Client: The target is a proteobacterial glutamine-hydrolyzing asparagine synthase, possibly just one domain: MCGIAGFINWQGVPDGSAQILRTMTDAVRHRGPDDEGQWLDAEAGVGLGHRRLSILDLSPAGHQPMISASGRYVLVYNGEIYNHHALRSALGEQGNAPAWRGHSDTETLLAVVEAVGVQKAIAQINGMFAFALWDRQERSLLLARDRLGEKPLYYGFAADGTFLFGSELKSLVVWPGFQKTVDRELGSLCAV

The starting 64-residue minibinder is: MSRKRWIFLRIRLPNGASVIIAAYEDPEEIVIRVRDDDGRKNVEIRFPSDDTRFRGPADSLELI

Predicted structure:
């Protein structure tokens, strides 16, 4: 089991953003007590955090956030791609396989994204997942859940306009000034 | 009912960066809409299961 968390702050990172990212990541520690990682780009205003349960695989090659072979993409991923061997075989046949670092399906997902783009990659996946993918070239943060929503993912805006995501709402509530709206209809008022 | 499909929705942020929501069409799981408050565009994201709502400024919202 894994946990993901992060943000994109279009106004730039506030003071202490590395600590805030660490706190958001720690809020999902129970999903992955064995390993953690963070990636922060202060100029882009982007932070990604990951917790990993790695009892079966302690390899550094599975560490996240994971950077794609080209350096273009940064991924935090919680899931299982059932057809990842077939995807690797297809990449090899197409001449699109990178020099594989390990056996994780996370690396497979990044390689497919590099080869065909994220929209086509998502259409080819058979599995359960939640992920956040930062494209450093397009300056876009893509969030995805599998077709059945088997892996949890929440996202939304904080009061300061920062976009937040996490496997659980508790990662979002640690953002300074975050408030969840009461559980009843208030017309056009929004949760922050 | 009609067949569900992947939807890719781009929220353009004020600094020109984007958030893209990739969702397999299910209105009971998530609803995203544009609000226009006195000429200021906002995006509202709602999770119907517990009526949690988030709003933030956006320059545009488009299907891609």
């Amino acid at each position: 089991m894994c946990g993901i968390a992060g943000f994109i702050n279009w106004q730039g990172v506030p003071d202490g953003s590395a600590q805030i990212l660490r706190t958001m990541t720690d809020a999902v520690r129970h999903r992955g007590p064995d390993d953690e990682g963070q990636w922060l780009d202060a100029e882009a205003g982007v932070g990604l955090g990951h917790r990993r349960l790695s009892i079966l695989d302690l390899s550094p090659a599975g560490h996240q956030p994971m950077i794609s072979a080209s350096g273009r993409y940064v991924l935090v991923y919680n899931g299982e791609i059932y057809n990842h061997h077939a995807l690797r075989s297809a990449l090899g046949e197409q001449g699109n396989a990178p020099a594989w670092r390990g056996h994780s399906d996370t690396e497979t997902l990044l390689a497919v994204v590099e080869a065909v783009g994220v929209q086509k990659a998502i259409a080819q996946i058979n599995g359960m997942f939640a992920f956040a993918l930062w494209d450093r070239q397009e300056r876009s943060l893509l969030l995805a859940r599998d077709r059945l929503g088997e892996k949890p993912l929440y996202y939304g805006f904080a009061a300061d306009g920062t976009f937040l995501f996490g496997s659980e709402l508790k990662s979002l509530v640690v953002w300074p000034g975050f408030q969840k709206t009461v559980d009843r209809e208030l017309g056009s008022l929004c949760a922050v | 009912m009609s067949r569900k499909r992947w939807i890719f929705l781009r929220i353009r942020l004020p600094n020109g960066a984007s958030v893209i929501i990739a969702a397999y069409e299910d209105p009971e799981e998530i609803v995203i809409r544009v609000r226009d408050d006195d000429g200021r565009k906002n995006v509202e994201i709602r999770f119907p299961s517990d009526d949690t709502r988030f709003r933030g400024p956006a320059d545009s919202l488009e299907l891609i």

Where does it sit?

Consultant: Its second strand pairs with the target's strand around Leu141 and Leu143, with target Ile122 and Phe157 flanking the site. All structures and binding changes here are computed predictions rather than observations.

Client: Binder Phe8, in the first strand, rests on the target's helical Gln119 and Ile122. Would F8W make binding worse or better?

Consultant: Neither, by prediction. Tryptophan also reaches target Val118 and Leu142, to no evident benefit. Phe8 stays.

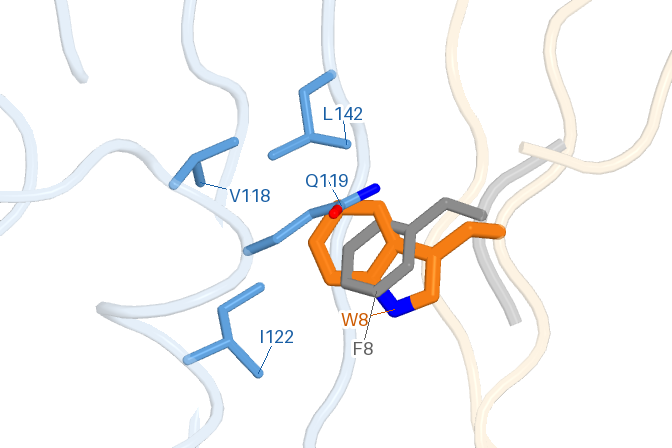
F8W beside target Val118, Gln119, Ile122 and Leu142, with the old side chain gray, the new orange and the target blue. Dashes in these pictures mark polar contacts in a single prediction; the discussion ignores those that don't recur across predictions.

Client: Binder Arg55, in the fifth strand, grazes target Phe157 and Ala158. Which way does R55E move binding?

Consultant: Probably nowhere; the prediction stays flat. Glutamate grazes the same residues, so charge seems unimportant here. Arg55 remains.

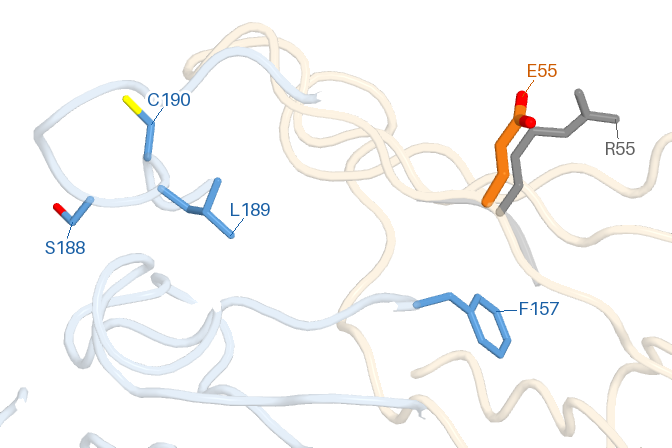
R55E with target Phe157, Ser188, Leu189 and Cys190.

Client: Binder Ala17 meets target Arg139, and binder Thr52 meets target Lys180. Is binding preserved with A17S and T52S together?

Consultant: Yes, essentially, in the model. Ser52 keeps that contact while Ser17 only brushes its neighbors. Neither substitution is adopted.

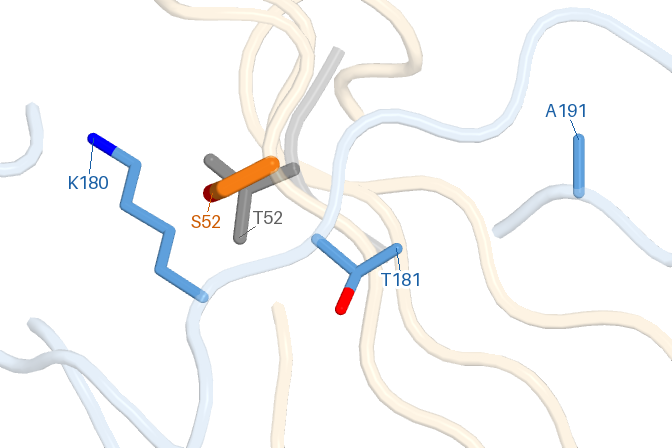
T52S with target Lys180, Thr181 and Ala191.

Client: Binder Ile30, in a loop, leans on target Tyr155. Does I30L disrupt association?

Consultant: No, predicted association is unaffected. Leucine, similarly sized and nonpolar, makes the same contact. Ile30 stays.

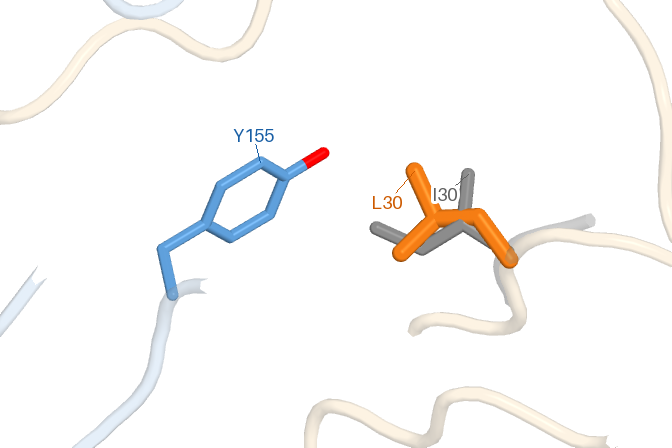
I30L with target Tyr155.

Client: Back to binder Phe8, against target Gln119 and Ile122. Does F8Y preserve, improve or reduce binding?

Consultant: It preserves computed binding. The ring keeps both partners and the hydroxyl apparently adds nothing, so the design is unchanged.

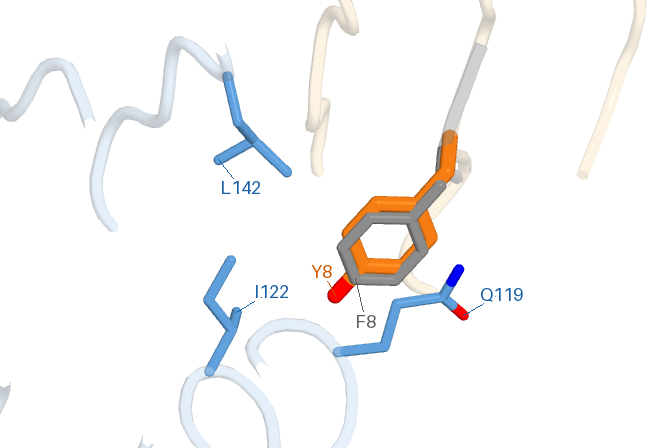
F8Y with target Gln119, Ile122 and Leu142.

Client: F8S replaces that same ring, while I45L changes a fourth-strand residue lying on target Tyr155 and Phe157. Tighter or looser together?

Consultant: Far looser, the model predicts, and it cannot place the binder reliably. Losing the ring is a plausible cause, since aromatic replacements are tolerated, but I45L may contribute. Both are dropped.

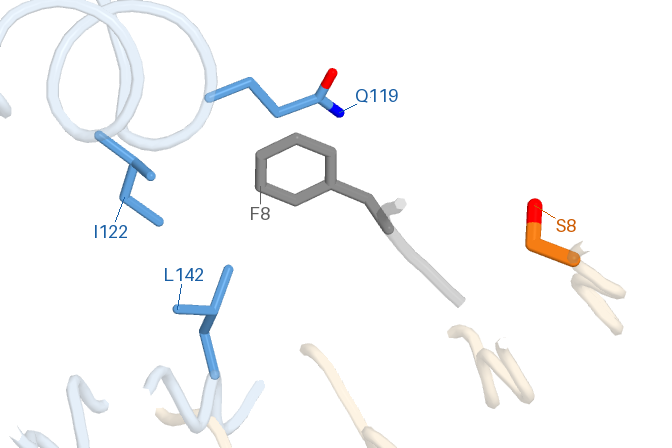
F8S, laid onto the earlier design's pose, with target Gln119, Ile122 and Leu142.

Client: Binder Trp6, in the first strand, touches target Ile122, Phe129, Asp146 and Arg147. Would W6Y be worse or better?

Consultant: Better, in predicted binding. Tyr6 keeps the Ile122 contact and hydrogen-bonds to the backbone of target Arg145, which also pairs with binder Ala22. A smaller ring tipped with a hydroxyl probably suits this boundary between nonpolar side chains and exposed backbone. W6Y enters the working design.

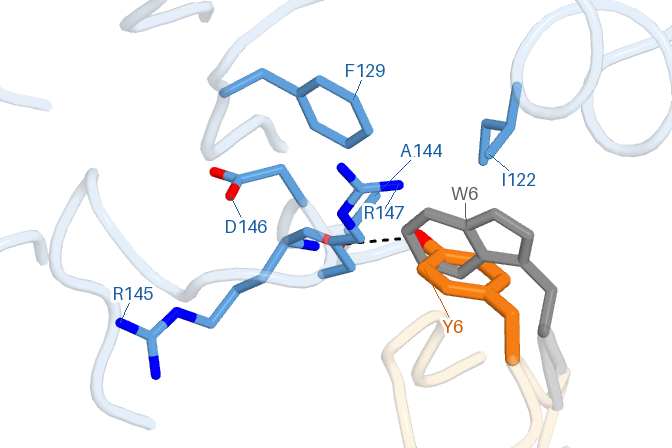
W6Y with target Ile122, Phe129, Ala144, Arg145, Asp146 and Arg147.

Client: Binder Ile20 pairs with target Leu141 and Leu143 and touches Leu142. Binder Phe54 covers target Gly156, Phe157 and Phe178. Where does binding go with I20L plus F54L?

Consultant: Downward, most likely. The modelled pose shifts; Leu20 retains the backbone pairing, but Leu54 only skims target Tyr155. Lost aromatic packing may explain it, though neither substitution is isolated. Neither is kept.

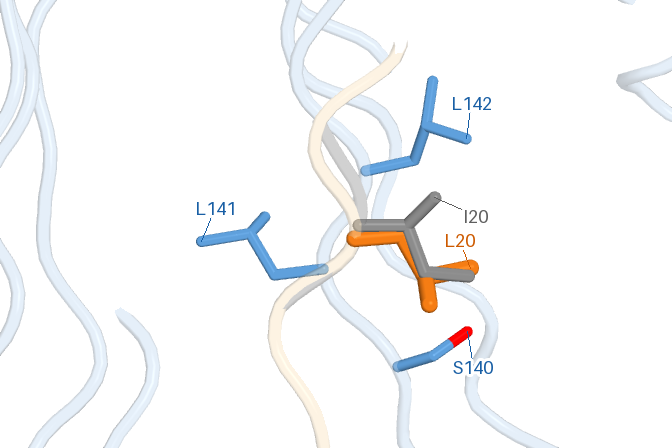
I20L with target Ser140, Leu141 and Leu142.

Client: With Tyr6 present, binder Phe8 touches target Gln119, Ile122 and Leu142. Is binding preserved with F8Y now?

Consultant: Yes, it is expected to hold about level. Tyrosine keeps the same partners, again suggesting the ring is what matters. Phe8 stays.

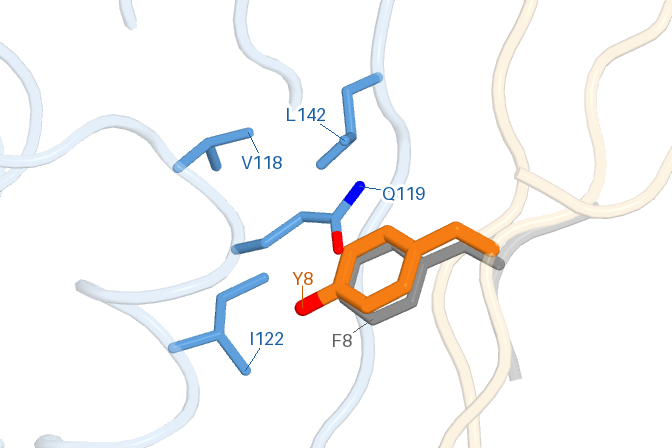
F8Y with target Val118, Gln119, Ile122 and Leu142.

Client: Binder Ile32, in the third strand, grazes target Tyr155. Binder Arg53, in the fifth, forms a salt bridge with target Asp183 and backbone hydrogen bonding with Thr181. Do I32L and R53F together disrupt association?

Consultant: No, predicted association is promoted. Leu32 has no stable target contact, and Phe53 only brushes target Glu185, Leu186, Ser188 and Leu189, which hardly explains the gain. The pose shifts, however: binder Pro57 settles on target Phe157 and Gly161, and Tyr6 hydrogen-bonds to the target's Arg147 backbone, while binder Ala22 loses its pairing with Arg145. That reseating may be responsible. Both join the working design, with neither credited alone.

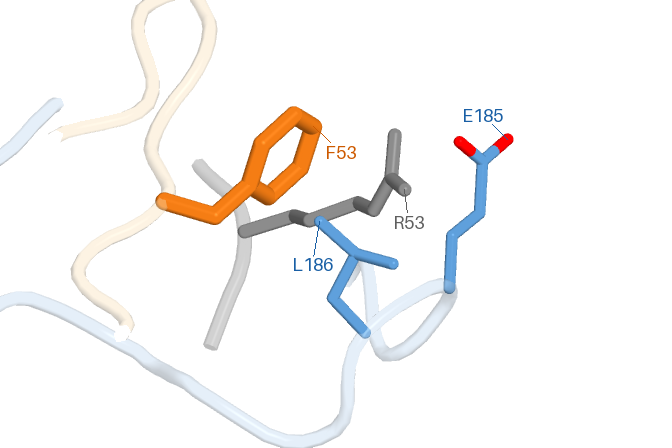
R53F with target Glu185 and Leu186, the old binder laid onto the new pose.

Client: Binder Phe47, in the fourth strand, now hardly reaches target Tyr155. Does F47I preserve, improve or reduce binding?

Consultant: Predicted binding is preserved. Isoleucine is just as peripheral, so the ring seems dispensable in this pose. Phe47 remains.

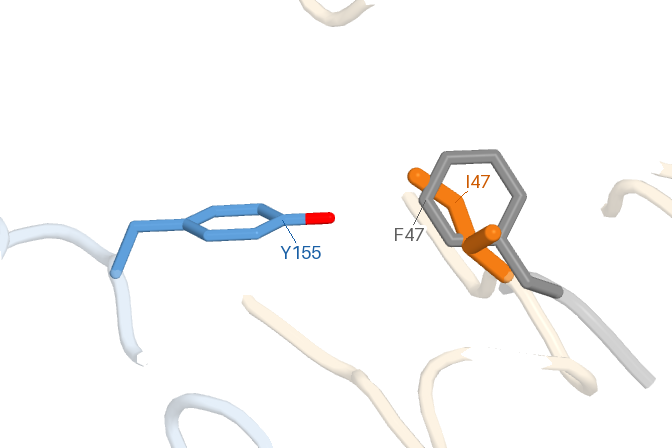
F47I with target Tyr155.

Client: Binder Ile21, in the pairing strand, sits against target Leu143 and Tyr155. Tighter or looser after I21A?

Consultant: Looser, by prediction. Alanine keeps Tyr155 but loses Leu143, and the pose moves. A methyl group probably underfills this hydrophobic space, so Ile21 stays.

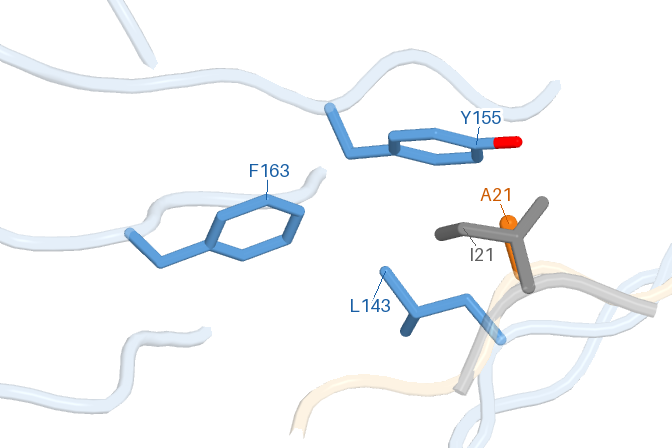
I21A with target Leu143, Tyr155 and Phe163.

Client: Binder Gly56, in the fifth strand, just skims target Phe157. Would G56V be worse or better?

Consultant: Neither, in the model. Valine packs against Phe157, but binder Pro57 loses its contacts and Ile21 trades target Leu143 for Phe163. Gains and losses may cancel. Gly56 stays.

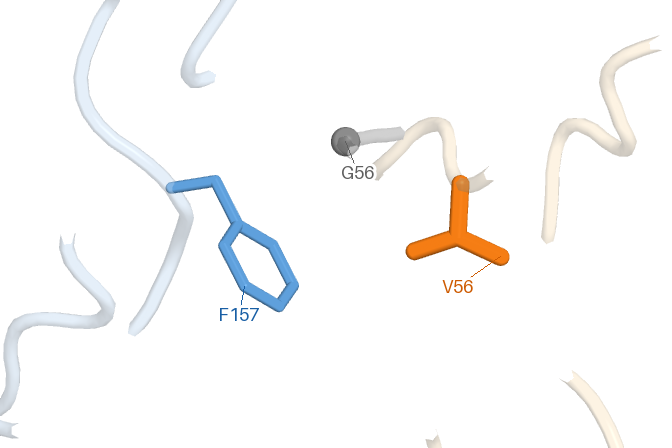
G56V with target Phe157.

Client: Binder Val19, in the pairing strand, contacts target Phe163. Which direction does V19I take binding?

Consultant: Upward, the model predicts. Ile19 reaches target Ile8 and Phe157 as well as Phe163. The extra carbon likely fills this nonpolar pocket while keeping the branched shape that suits a strand. V19I is carried forward.

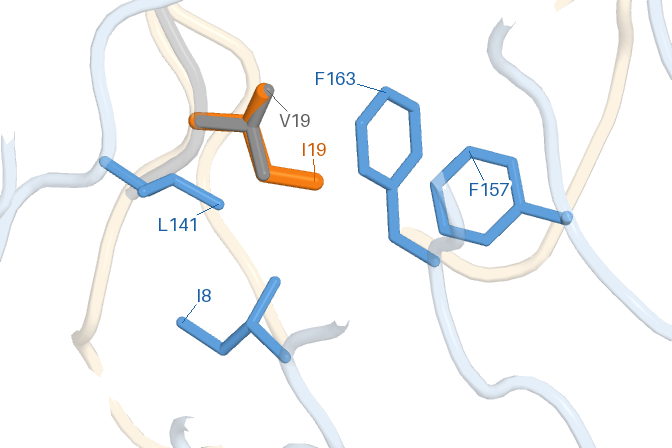
V19I with target Ile8, Leu141, Phe157 and Phe163.

Client: Binder Asp50, in a loop, forms a salt bridge with target Arg145. Is binding preserved with D50M?

Consultant: No, predicted binding falls sharply. Methionine lies against target Tyr154 instead, and uncharged packing apparently cannot replace the ion pair. Asp50 stays.

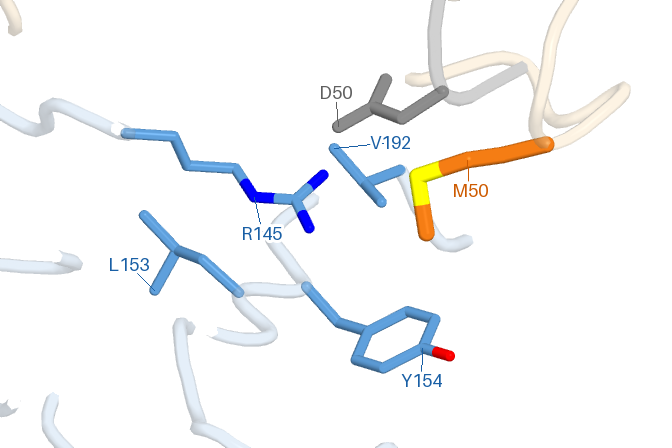
D50M with target Arg145, Leu153, Tyr154 and Val192, the old binder laid onto the new pose.

Client: Which design comes out best overall?

Consultant: The one carrying W6Y, V19I, I32L and R53F, predicted to bind far better than the start, with a confidently modelled interface: MSRKRYIFLRIRLPNGASIIIAAYEDPEEIVLRVRDDDGRKNVEIRFPSDDTFFRGPADSLELI

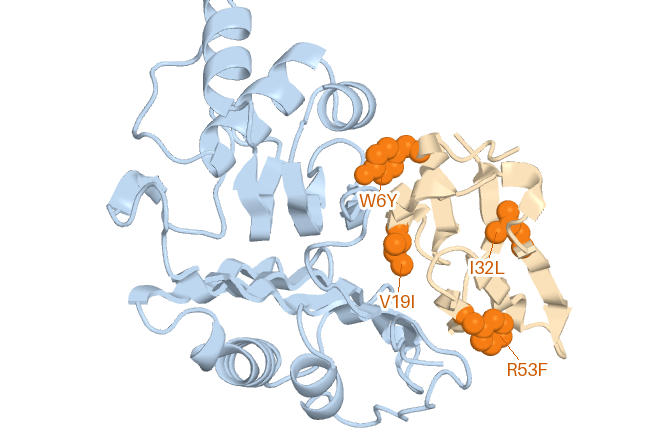
The final complex, with the target pale blue, the binder pale orange and side chains differing from the start as orange spheres.

Client: So what does this target want from a binder?

Consultant: The predictions favor a strand whose backbone, at binder positions 18, 20 and 22, pairs with target Arg139, Leu141 and Leu143. Along it, they favor isoleucine at 19, facing target Ile8, Phe157 and Phe163, and a substantial hydrophobic residue at 21, facing Leu143 and Tyr155.

Near target Ile122, they favor tyrosine at binder position 6, which can hydrogen-bond to target backbone, and any of the aromatics tried at 8. Across the site, they favor Asp50 opposite target Arg145 and probably Phe54 over Phe157. Leu32 and Phe53 are supported only as a pair.

They argue against shrinking Ile21, replacing Asp50 with a nonpolar residue, or removing the rings at 8 and 54, though those last two rest on combined substitutions. Extra contact alone, as with Trp8 or Val56, brings no predicted gain.